# Tuning a nanobody against a carrier protein

The target is a carrier domain-containing protein from Streptomycetaceae, and this sequence may be just one domain of it: MSPVQSILRSALTAKFEVPGSAIVPEASLESLGLDSLSLAELALILQEELGVKVEEHETAGSTTVGELSRVLLAKCATATAGAQ

The starting binder is a nanobody: QVKLQESGGGLVQPGGSLRLSCASSVPVFGINFMGWYRQAPGKQRELVAGITRGLFTDYADSVKGRFTISRDDAKNTVFLQMNSLTTEDTAVYYCNAFIREGGRGVEYWGQGTQVTVSS

Modelled complex:
């Protein structure tokens, strides 16, 4: 699991009390119990944690964890630096 | 570049405790995510515990309630407190840091510290 995916999971479990077992790629954010206020809070948390802009449609209730993960990964363009 | 140095591993009896440390060459409060991963022989590396810059934590189900990740900004260190250890916790434990640098996410890894739980 990438750090970006881990950050998303940590926000869902710690802030929104989503059970870790429910966080699967096909789960929509609304199916995890997030209402419209929680979706807005999630977007703000992700922006602050990752330093990327998160658009309103990217955290819609119908957005799945997998879709959101892919969006965040693309925004971060992750690269691995070796301890060389 | 960021350097991570793990310490605190060792041999311990079942039911015992250990505390792992990951010292960072950069301020830990500026690191977007720090995690402890472990890899047992013949198994894939797995995330054990993680902590975000905003102090959100998450744990693998197998360690929840027994392990606690924490960050000490003054010591520039992330800790993993491991209680109620079992032989299934035997693995090499790696510290990982994820940092947004120059508009890109970059991961750094420590060299690992061995934890062996054996009677």
């Amino acid at each position: 699991m990438s750090p970006v995916q881990s950050i998303l999971r940590s926000a869902l479990t710690a802030k929104f009390e989503v059970p870790g077992s429910a966080i699967v790629p096909e789960a929509s954010l609304e199916s995890l119990g997030l209402d419209s206020l929680s979706l807005a809070e999630l977007a703000l948390i992700l922006q602050e944690e990752l330093g990327v802009k998160v658009e309103e449609h990217e955290t819609a209730g119908s957005t799945t964890v997998g879709e959101l993960s892919r969006v965040l990964l693309a925004k971060c363009a992750t690269a691995t630096a070796g301890a060389q | 570049q960021v350097k991570l140095q793990e310490s605190g591993g060792g041999l311990v009896q079942p039911g015992g405790s250990l505390r792992l440390s990951c010292a960072s060459s950069v301020p830990v409060f500026g690191i977007n995510f720090m995690g402890w991963y472990r890899q047992a022989p013949g198994k894939q590396r797995e995330l054990v515990a993680g902590i975000t810059r905003g102090l959100f934590t998450d744990y693998a189900d197998s360690v929840k309630g027994r392990f606690t990740i924490s960050r000490d900004d003054a010591k520039n260190t992330v800790f993993l407190q491991m209680n109620s250890l079992t032989t299934e916790d035997t693995a090499v434990y790696y510290c990982n840091a994820f940092i947004r640098e120059g508009g890109r996410g970059v991961e750094y890894w420590g060299q690992g510290t061995q934890v062996t739980v054996s009677s």

The site includes the target's helical residues from Pro3 to Lys15, another helical patch around Ile45, Glu49 and Leu50, and Cys76 with the loop that follows it. The nanobody's CDR1 and CDR2 loops face the early helix and Glu49, while CDR3 reaches from Pro3 to the tail around Ala79. Numbering is sequential along each chain, with no antibody scheme applied.

All structures and binding effects here are computed, and none has been tested at the bench. Each mutant is built on, and compared with, the best design so far, called the baseline.

## 1. What does T57L+G105P do in CDR2 and CDR3?

Result: Predicted binding is much weaker, and the baseline stays. Thr57 only grazes the target, but Gly105 forms backbone hydrogen bonds with the target's Cys76 and Ala79. Proline stiffens the backbone and lacks an amide hydrogen, which could spoil that pairing. The mutant has no reliable pose, however, and either mutation could be responsible.

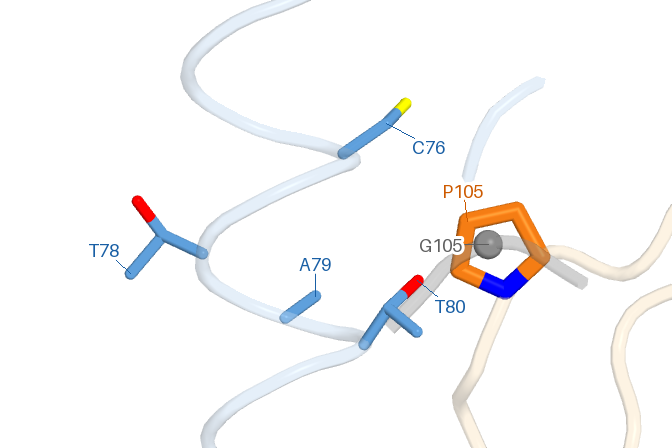
G105P near the target's Cys76 and Ala79, with the old side chain gray, the new one orange and target residues blue. These views use one predicted model apiece and draw its polar contacts as dashes; the text goes by what most predictions agree on, which may be fewer bonds.

## 2. How does R104H fare in CDR3?

Result: The mutation is predicted to be harmless, with no gain, and is not kept. Arginine and histidine alike just brush the target's Cys76 and Ala77, so this side chain seems to contribute little.

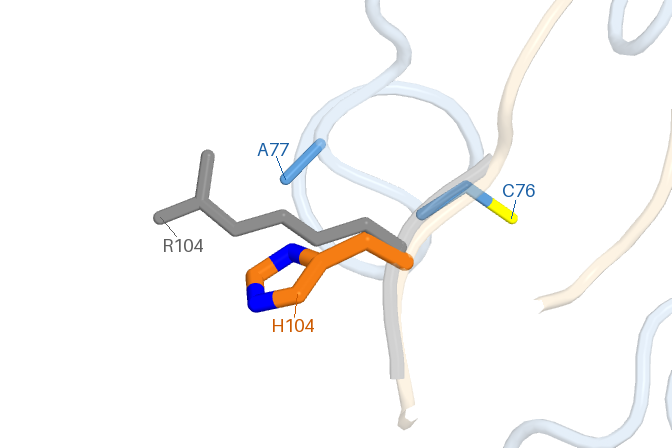
R104H beside the target's Cys76 and Ala77.

## 3. What about G105N, next door?

Result: It scores far below the baseline and is dropped. Where glycine paired with the backbone of the target's Cys76 and Ala79, asparagine leaves the complex without a dependable model. The position may need glycine's small size or its backbone freedom.

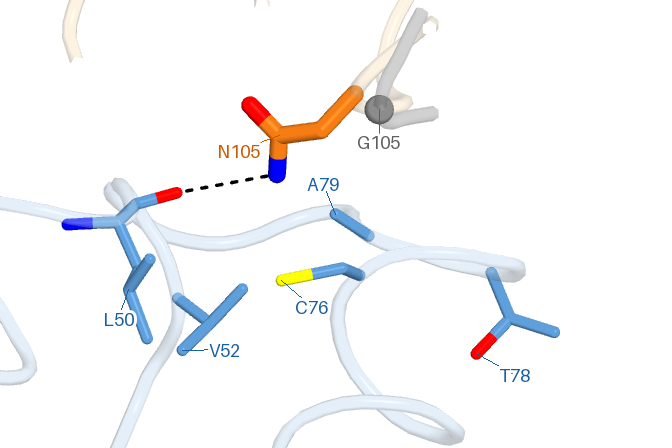
G105N with the target's Leu50, Cys76 and Ala79.

## 4. What happens with F56V in CDR2?

Result: The mutation is predicted to weaken binding sharply, so Phe56 stays. Its ring lies against the target's Ser10, Ala14, Lys15, Ile45 and Glu49, bridging separate helical stretches. Valine is probably too short to span them, though no trustworthy pose emerges to confirm this.

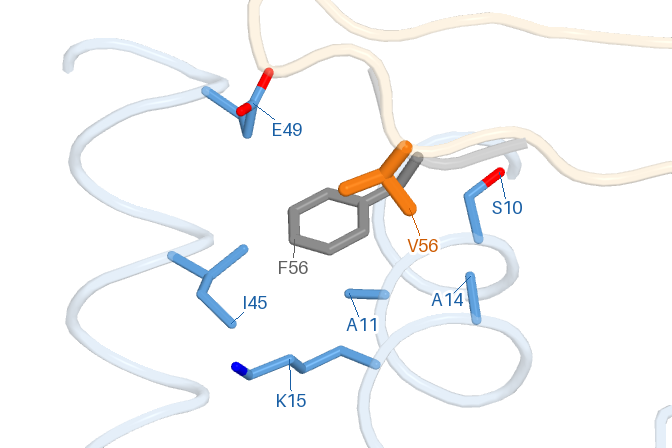
F56V among the target's Ser10, Ala14, Lys15, Ile45 and Glu49.

## 5. How does R53K change CDR2?

Result: Predicted binding is stronger, and this mutant becomes the baseline. Lysine keeps arginine's positive charge and the same backbone hydrogen bond to the target's Glu49. That unchanged contact does not explain the gain.

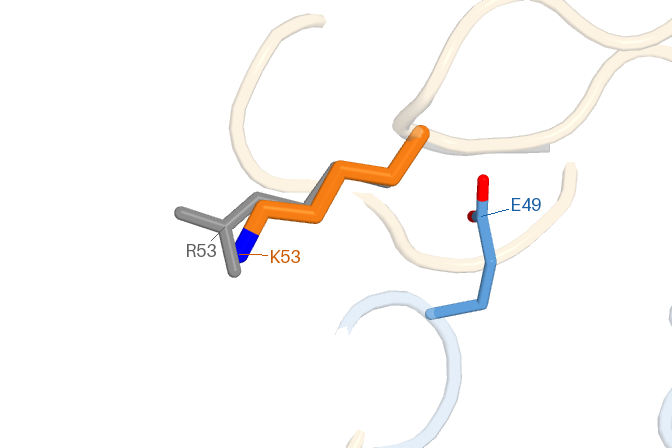
R53K next to the target's Glu49.

## 6. What does G105V do in CDR3?

Result: It is predicted to be very harmful and is set aside. In this baseline Gly105 only skims the target's Cys76, whereas valine presses against both Cys76 and Pro3. Meanwhile the binder's Phe33 loses the target's Pro3, and its Phe98 loses Val4 and Ile7. The added bulk seems to unseat these aromatic rings.

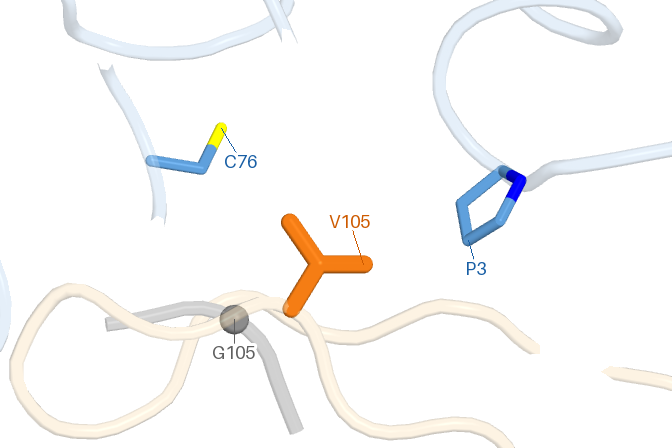
G105V with the target's Pro3 and Cys76.

## 7. How does F98M fare in CDR3?

Result: It scores level with the baseline, which is retained. Phe98 covers the target's Pro3, Val4 and Ile7, while the slimmer methionine keeps only Pro3. New contacts may compensate: the binder's Tyr37 and Gly105 hydrogen-bond to the backbone of the target's Met1 and Ala79, respectively, and its Val106 meets Ala81.

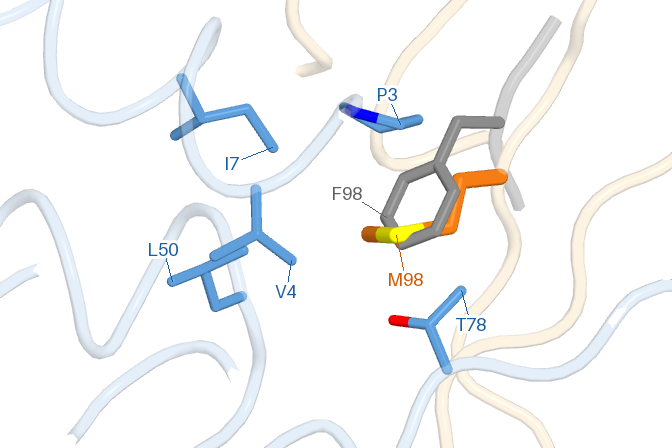
F98M facing the target's Pro3, Val4 and Ile7.

## 8. What comes of F33Y+K53T in CDR1 and CDR2?

Result: The pair scores far below the baseline, and neither mutation is kept. Phe33 rests on the target's Pro3, Ser6 and Ile7, and Lys53's backbone bonds to the target's Glu49. Tyrosine adds a hydroxyl at a largely nonpolar patch, while threonine removes a positive charge near an acid. With no credible pose, their effects cannot be separated.

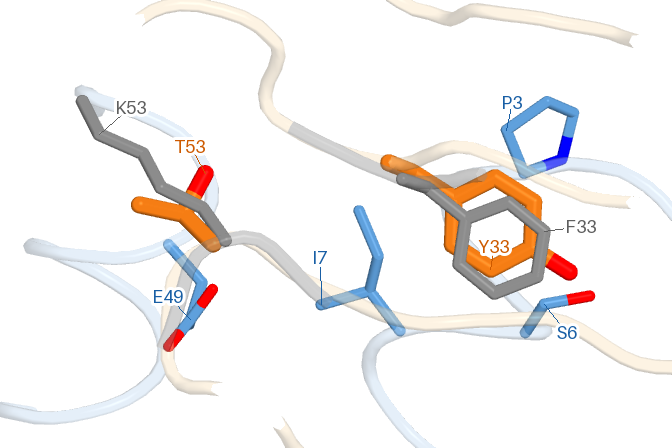
F33Y+K53T with the target's Pro3, Ser6, Ile7 and Glu49.

## 9. What does R100N do in CDR3?

Result: The mutation is predicted to strengthen binding and joins Lys53 in the baseline. Arg100 hydrogen-bonds to the backbone of the target's Leu50 and leans on Cys76. Asparagine gives up Cys76 but bonds to the backbone of both Leu50 and Gly51, suggesting that a short amide suits this spot where helix turns into loop. Elsewhere, the binder's Tyr37 gains a bond to the target's Met1 backbone, and its Phe98 loses Ile7.

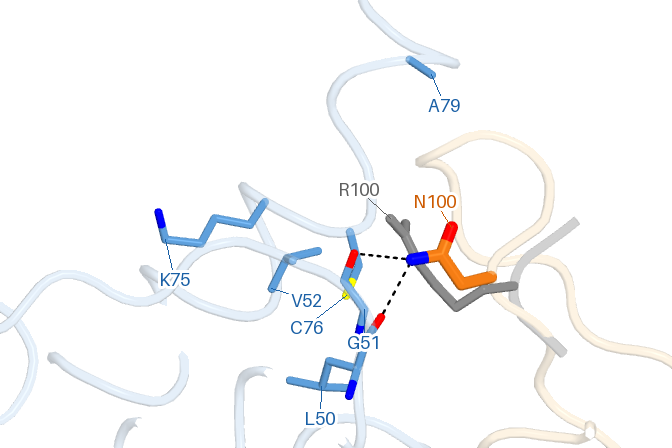
R100N near the target's Leu50, Gly51 and Cys76.

## 10. How does T52S+F98W fare in CDR2 and CDR3?

Result: Together they are predicted to be helpful, and both are carried forward. Serine keeps threonine's hydrogen bond to the target's Glu49 but no longer touches Ile7. Tryptophan retains phenylalanine's contacts with the target's Pro3, Val4 and Cys76, adds Leu50, and hydrogen-bonds to Thr78. The binder's Val106 and Glu107 also settle against the target's Ala81 and Thr78, respectively. The larger ring, with its NH donor, is a plausible source of the gain, but neither mutation is tried alone.

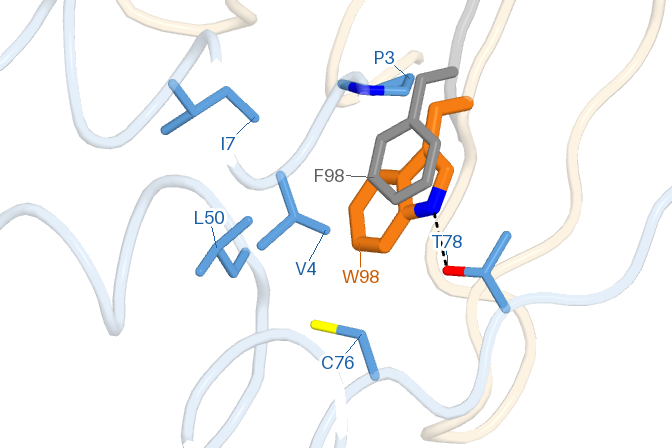
F98W with the target's Pro3, Val4, Leu50, Cys76 and Thr78.

## 11. What happens with G54P in CDR2?

Result: Predicted binding is far weaker, so Gly54 remains. Glycine's backbone hydrogen-bonds to the target's Glu49, but proline has no amide hydrogen to donate and makes no lasting contact. The pose shifts, and the binder's Asn32 and Ser52 lose their bonds to Glu49 as well. One missing donor may upset the whole network.

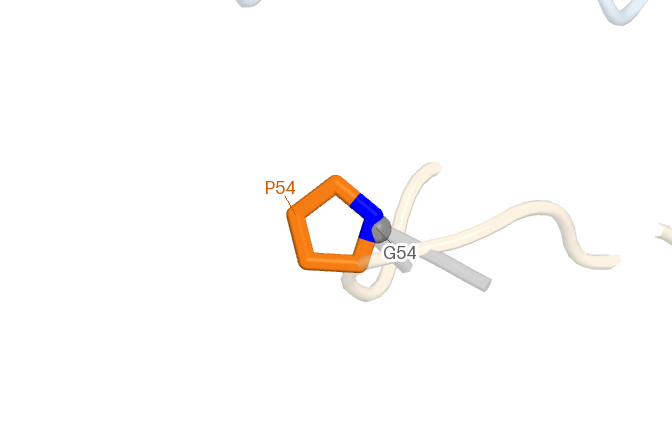
G54P, with the old binder laid onto the new pose and no target residue close enough to draw.

## 12. What does G105T do in CDR3?

Result: The mutant scores far below the baseline and is discarded. Threonine preserves glycine's backbone pairing with the target's Cys76 and Ala79, and adds packing and a further hydrogen bond at Cys76. The binder's Lys53 even gains a salt bridge to the target's Glu48. But its Trp98 loses the target's Leu50 and Thr78, and its Asp58 packs less against Arg9. As with valine, a side chain here appears to disturb the aromatic at position 98.

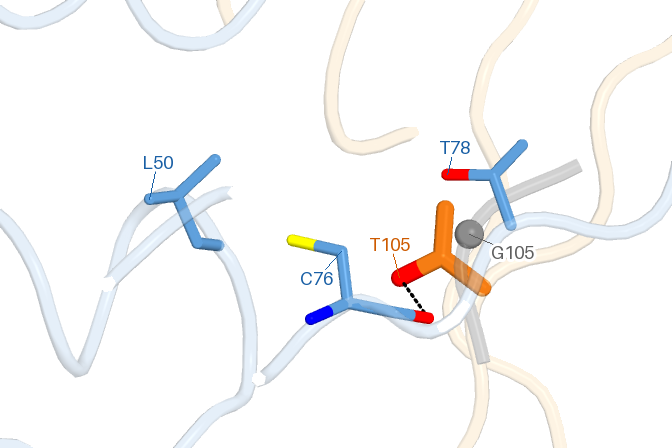
G105T among the target's Leu50, Cys76 and Thr78.

## 13. How does D58E change CDR2?

Result: It is predicted to weaken binding, and Asp58 is retained. Both acids lie against the target's Arg9 and form a salt bridge with it, but only aspartate also hydrogen-bonds to Ser6. The binder's Lys64 is no longer close to the like-charged Arg9, yet that apparent relief is not enough. The shorter acid probably fits this helix face better.

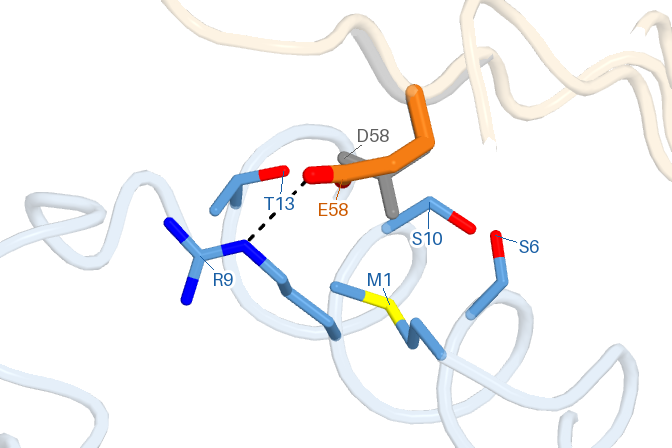
D58E with the target's Ser6 and Arg9.

## 14. What about F33L in CDR1?

Result: This mutation is predicted to be very harmful and is not adopted. Leucine still meets the target's Pro3 and Ile7 but misses Ser6. The binder's framework residues Tyr37 and Leu47 also let go of the target's Met1, although its Gly105 gains a backbone bond to Ala77. The broad, flat ring may be what seats the start of the target's helix.

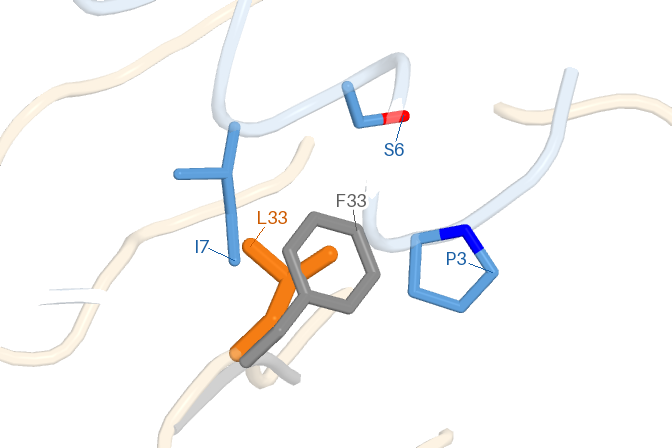
F33L against the target's Pro3, Ser6 and Ile7.

## 15. How does G54H fare in CDR2?

Result: Predicted binding is about the same, so the baseline stands. Histidine keeps the backbone bond to the target's Glu49, adds a side-chain bond to it, and lies against Glu48 and Glu49. The extra contacts bring no clear benefit, but the contrast with proline suggests that the backbone NH matters more here than side-chain size.

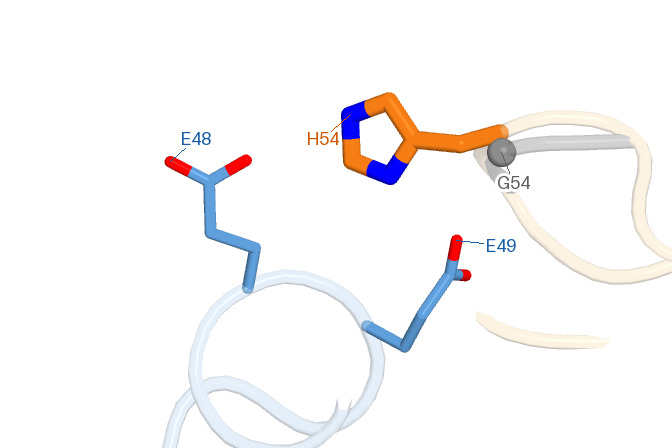
G54H beside the target's Glu48 and Glu49.

## 16. What does G105S do in CDR3?

Result: Predicted binding is much weaker, and glycine stays. Serine loses the backbone pairing with the target's Cys76 and Ala79 and makes only glancing contact. The binder's Trp98 loses its bond to the target's Thr78, its Val106 leaves Ala81, and its Glu107 leaves Pro3. Even a small side chain seems to loosen CDR3, and gains by the binder's Lys53 and Phe56 do not make up for it.

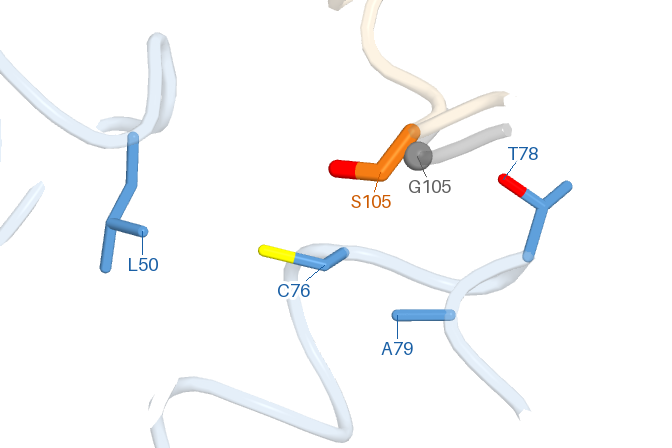
G105S near the target's Leu50, Cys76, Thr78 and Ala79.

## 17. What comes of N100D+G103L in CDR3?

Result: The pair scores below the baseline and is left behind. Aspartate still touches the target's Gly51 but loses asparagine's hydrogen bonds to the Leu50 and Gly51 backbone, as expected if those need a donor. Gly103 is in faint contact with the target's Lys75, while leucine finds no stable partner. The lost bonds are a likely cause, but leucine may contribute too.

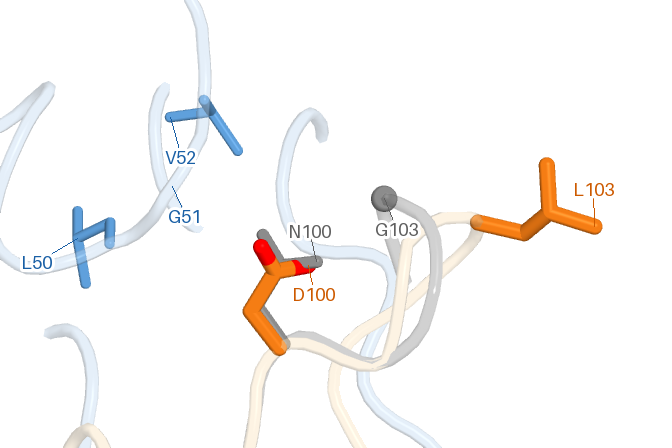
N100D+G103L with the target's Leu50, Gly51 and Val52.

## 18. How does G105D fare in CDR3?

Result: It is predicted to weaken binding greatly, leaving the baseline unchanged. Aspartate brings bulk and charge to the spot where glycine pairs with the target's Cys76 and Ala79. The modeled pose is too uncertain to interpret, but the outcome matches every other replacement here.

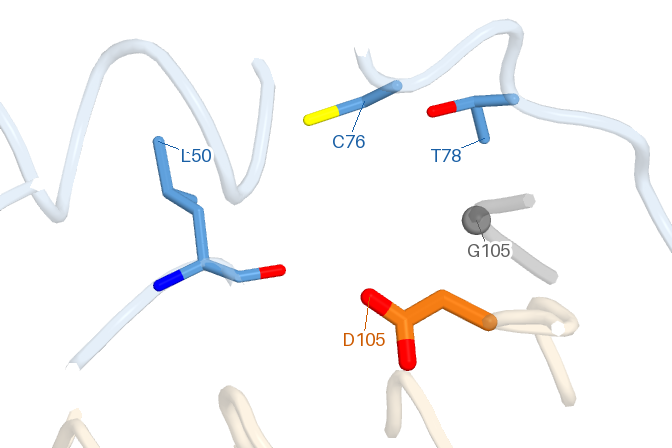
G105D laid onto the baseline's pose, near the target's Leu50, Cys76 and Thr78.

## 19. What does F33V+S52N do in CDR1 and CDR2?

Result: The mutant scores far below the baseline and is not kept. Valine removes the ring that covers the target's Pro3, Ser6 and Ile7, while asparagine enlarges a residue that hydrogen-bonds to Glu49. No reliable pose is found. F33L makes position 33 a suspect, but does not clear S52N.

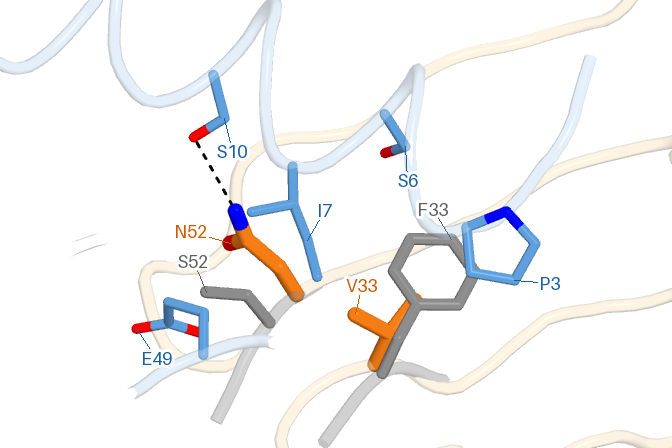
F33V+S52N with the target's Pro3, Ser6, Ile7 and Glu49.

## The best design

Mutant 10 is the best overall. It carries T52S+R53K+F98W+R100N, has a confidently modeled interface, and is predicted to bind much more strongly than the starting nanobody.

Its sequence is: QVKLQESGGGLVQPGGSLRLSCASSVPVFGINFMGWYRQAPGKQRELVAGISKGLFTDYADSVKGRFTISRDDAKNTVFLQMNSLTTEDTAVYYCNAWINEGGRGVEYWGQGTQVTVSS

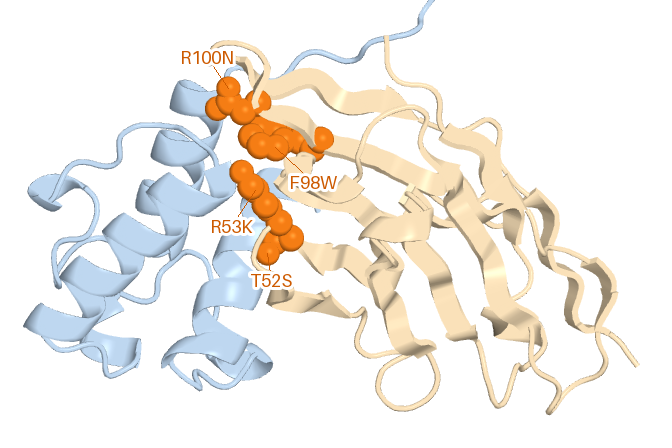
The final complex, with the target pale blue, the binder pale orange and side chains that differ from the start as orange spheres.

## What this target wants

The predictions favor aromatic rings against the target's helices. Phe33 covers the target's Pro3, Ser6 and Ile7, and Phe56 bridges the Ala14 and Ile45 regions; the smaller aliphatic replacements fare badly. Binder position 98 is more tolerant: methionine can stand in for phenylalanine, and tryptophan, introduced alongside Ser52, reaches the target's Leu50 and Thr78.

The favored polar contacts are precise. The target's Glu49 gathers hydrogen bonds from the binder's Asn32, Ser52 and the backbone at 53 and 54, so avoid proline at 54. Lysine is preferred to arginine at 53, for reasons the contacts leave open. At binder position 58, aspartate serves the target's Arg9 and Ser6 better than glutamate. At 100, asparagine offers a short donor to the target's Leu50 and Gly51 backbone.

Finally, the models favor backbone pairing of the binder's Gly105 and Glu107 with the target's Cys76 to Ala81 stretch. Binder positions 54 and 104 both tolerate histidine, but 105 should stay glycine: every replacement tried is predicted to bind far more weakly, even those that add contacts.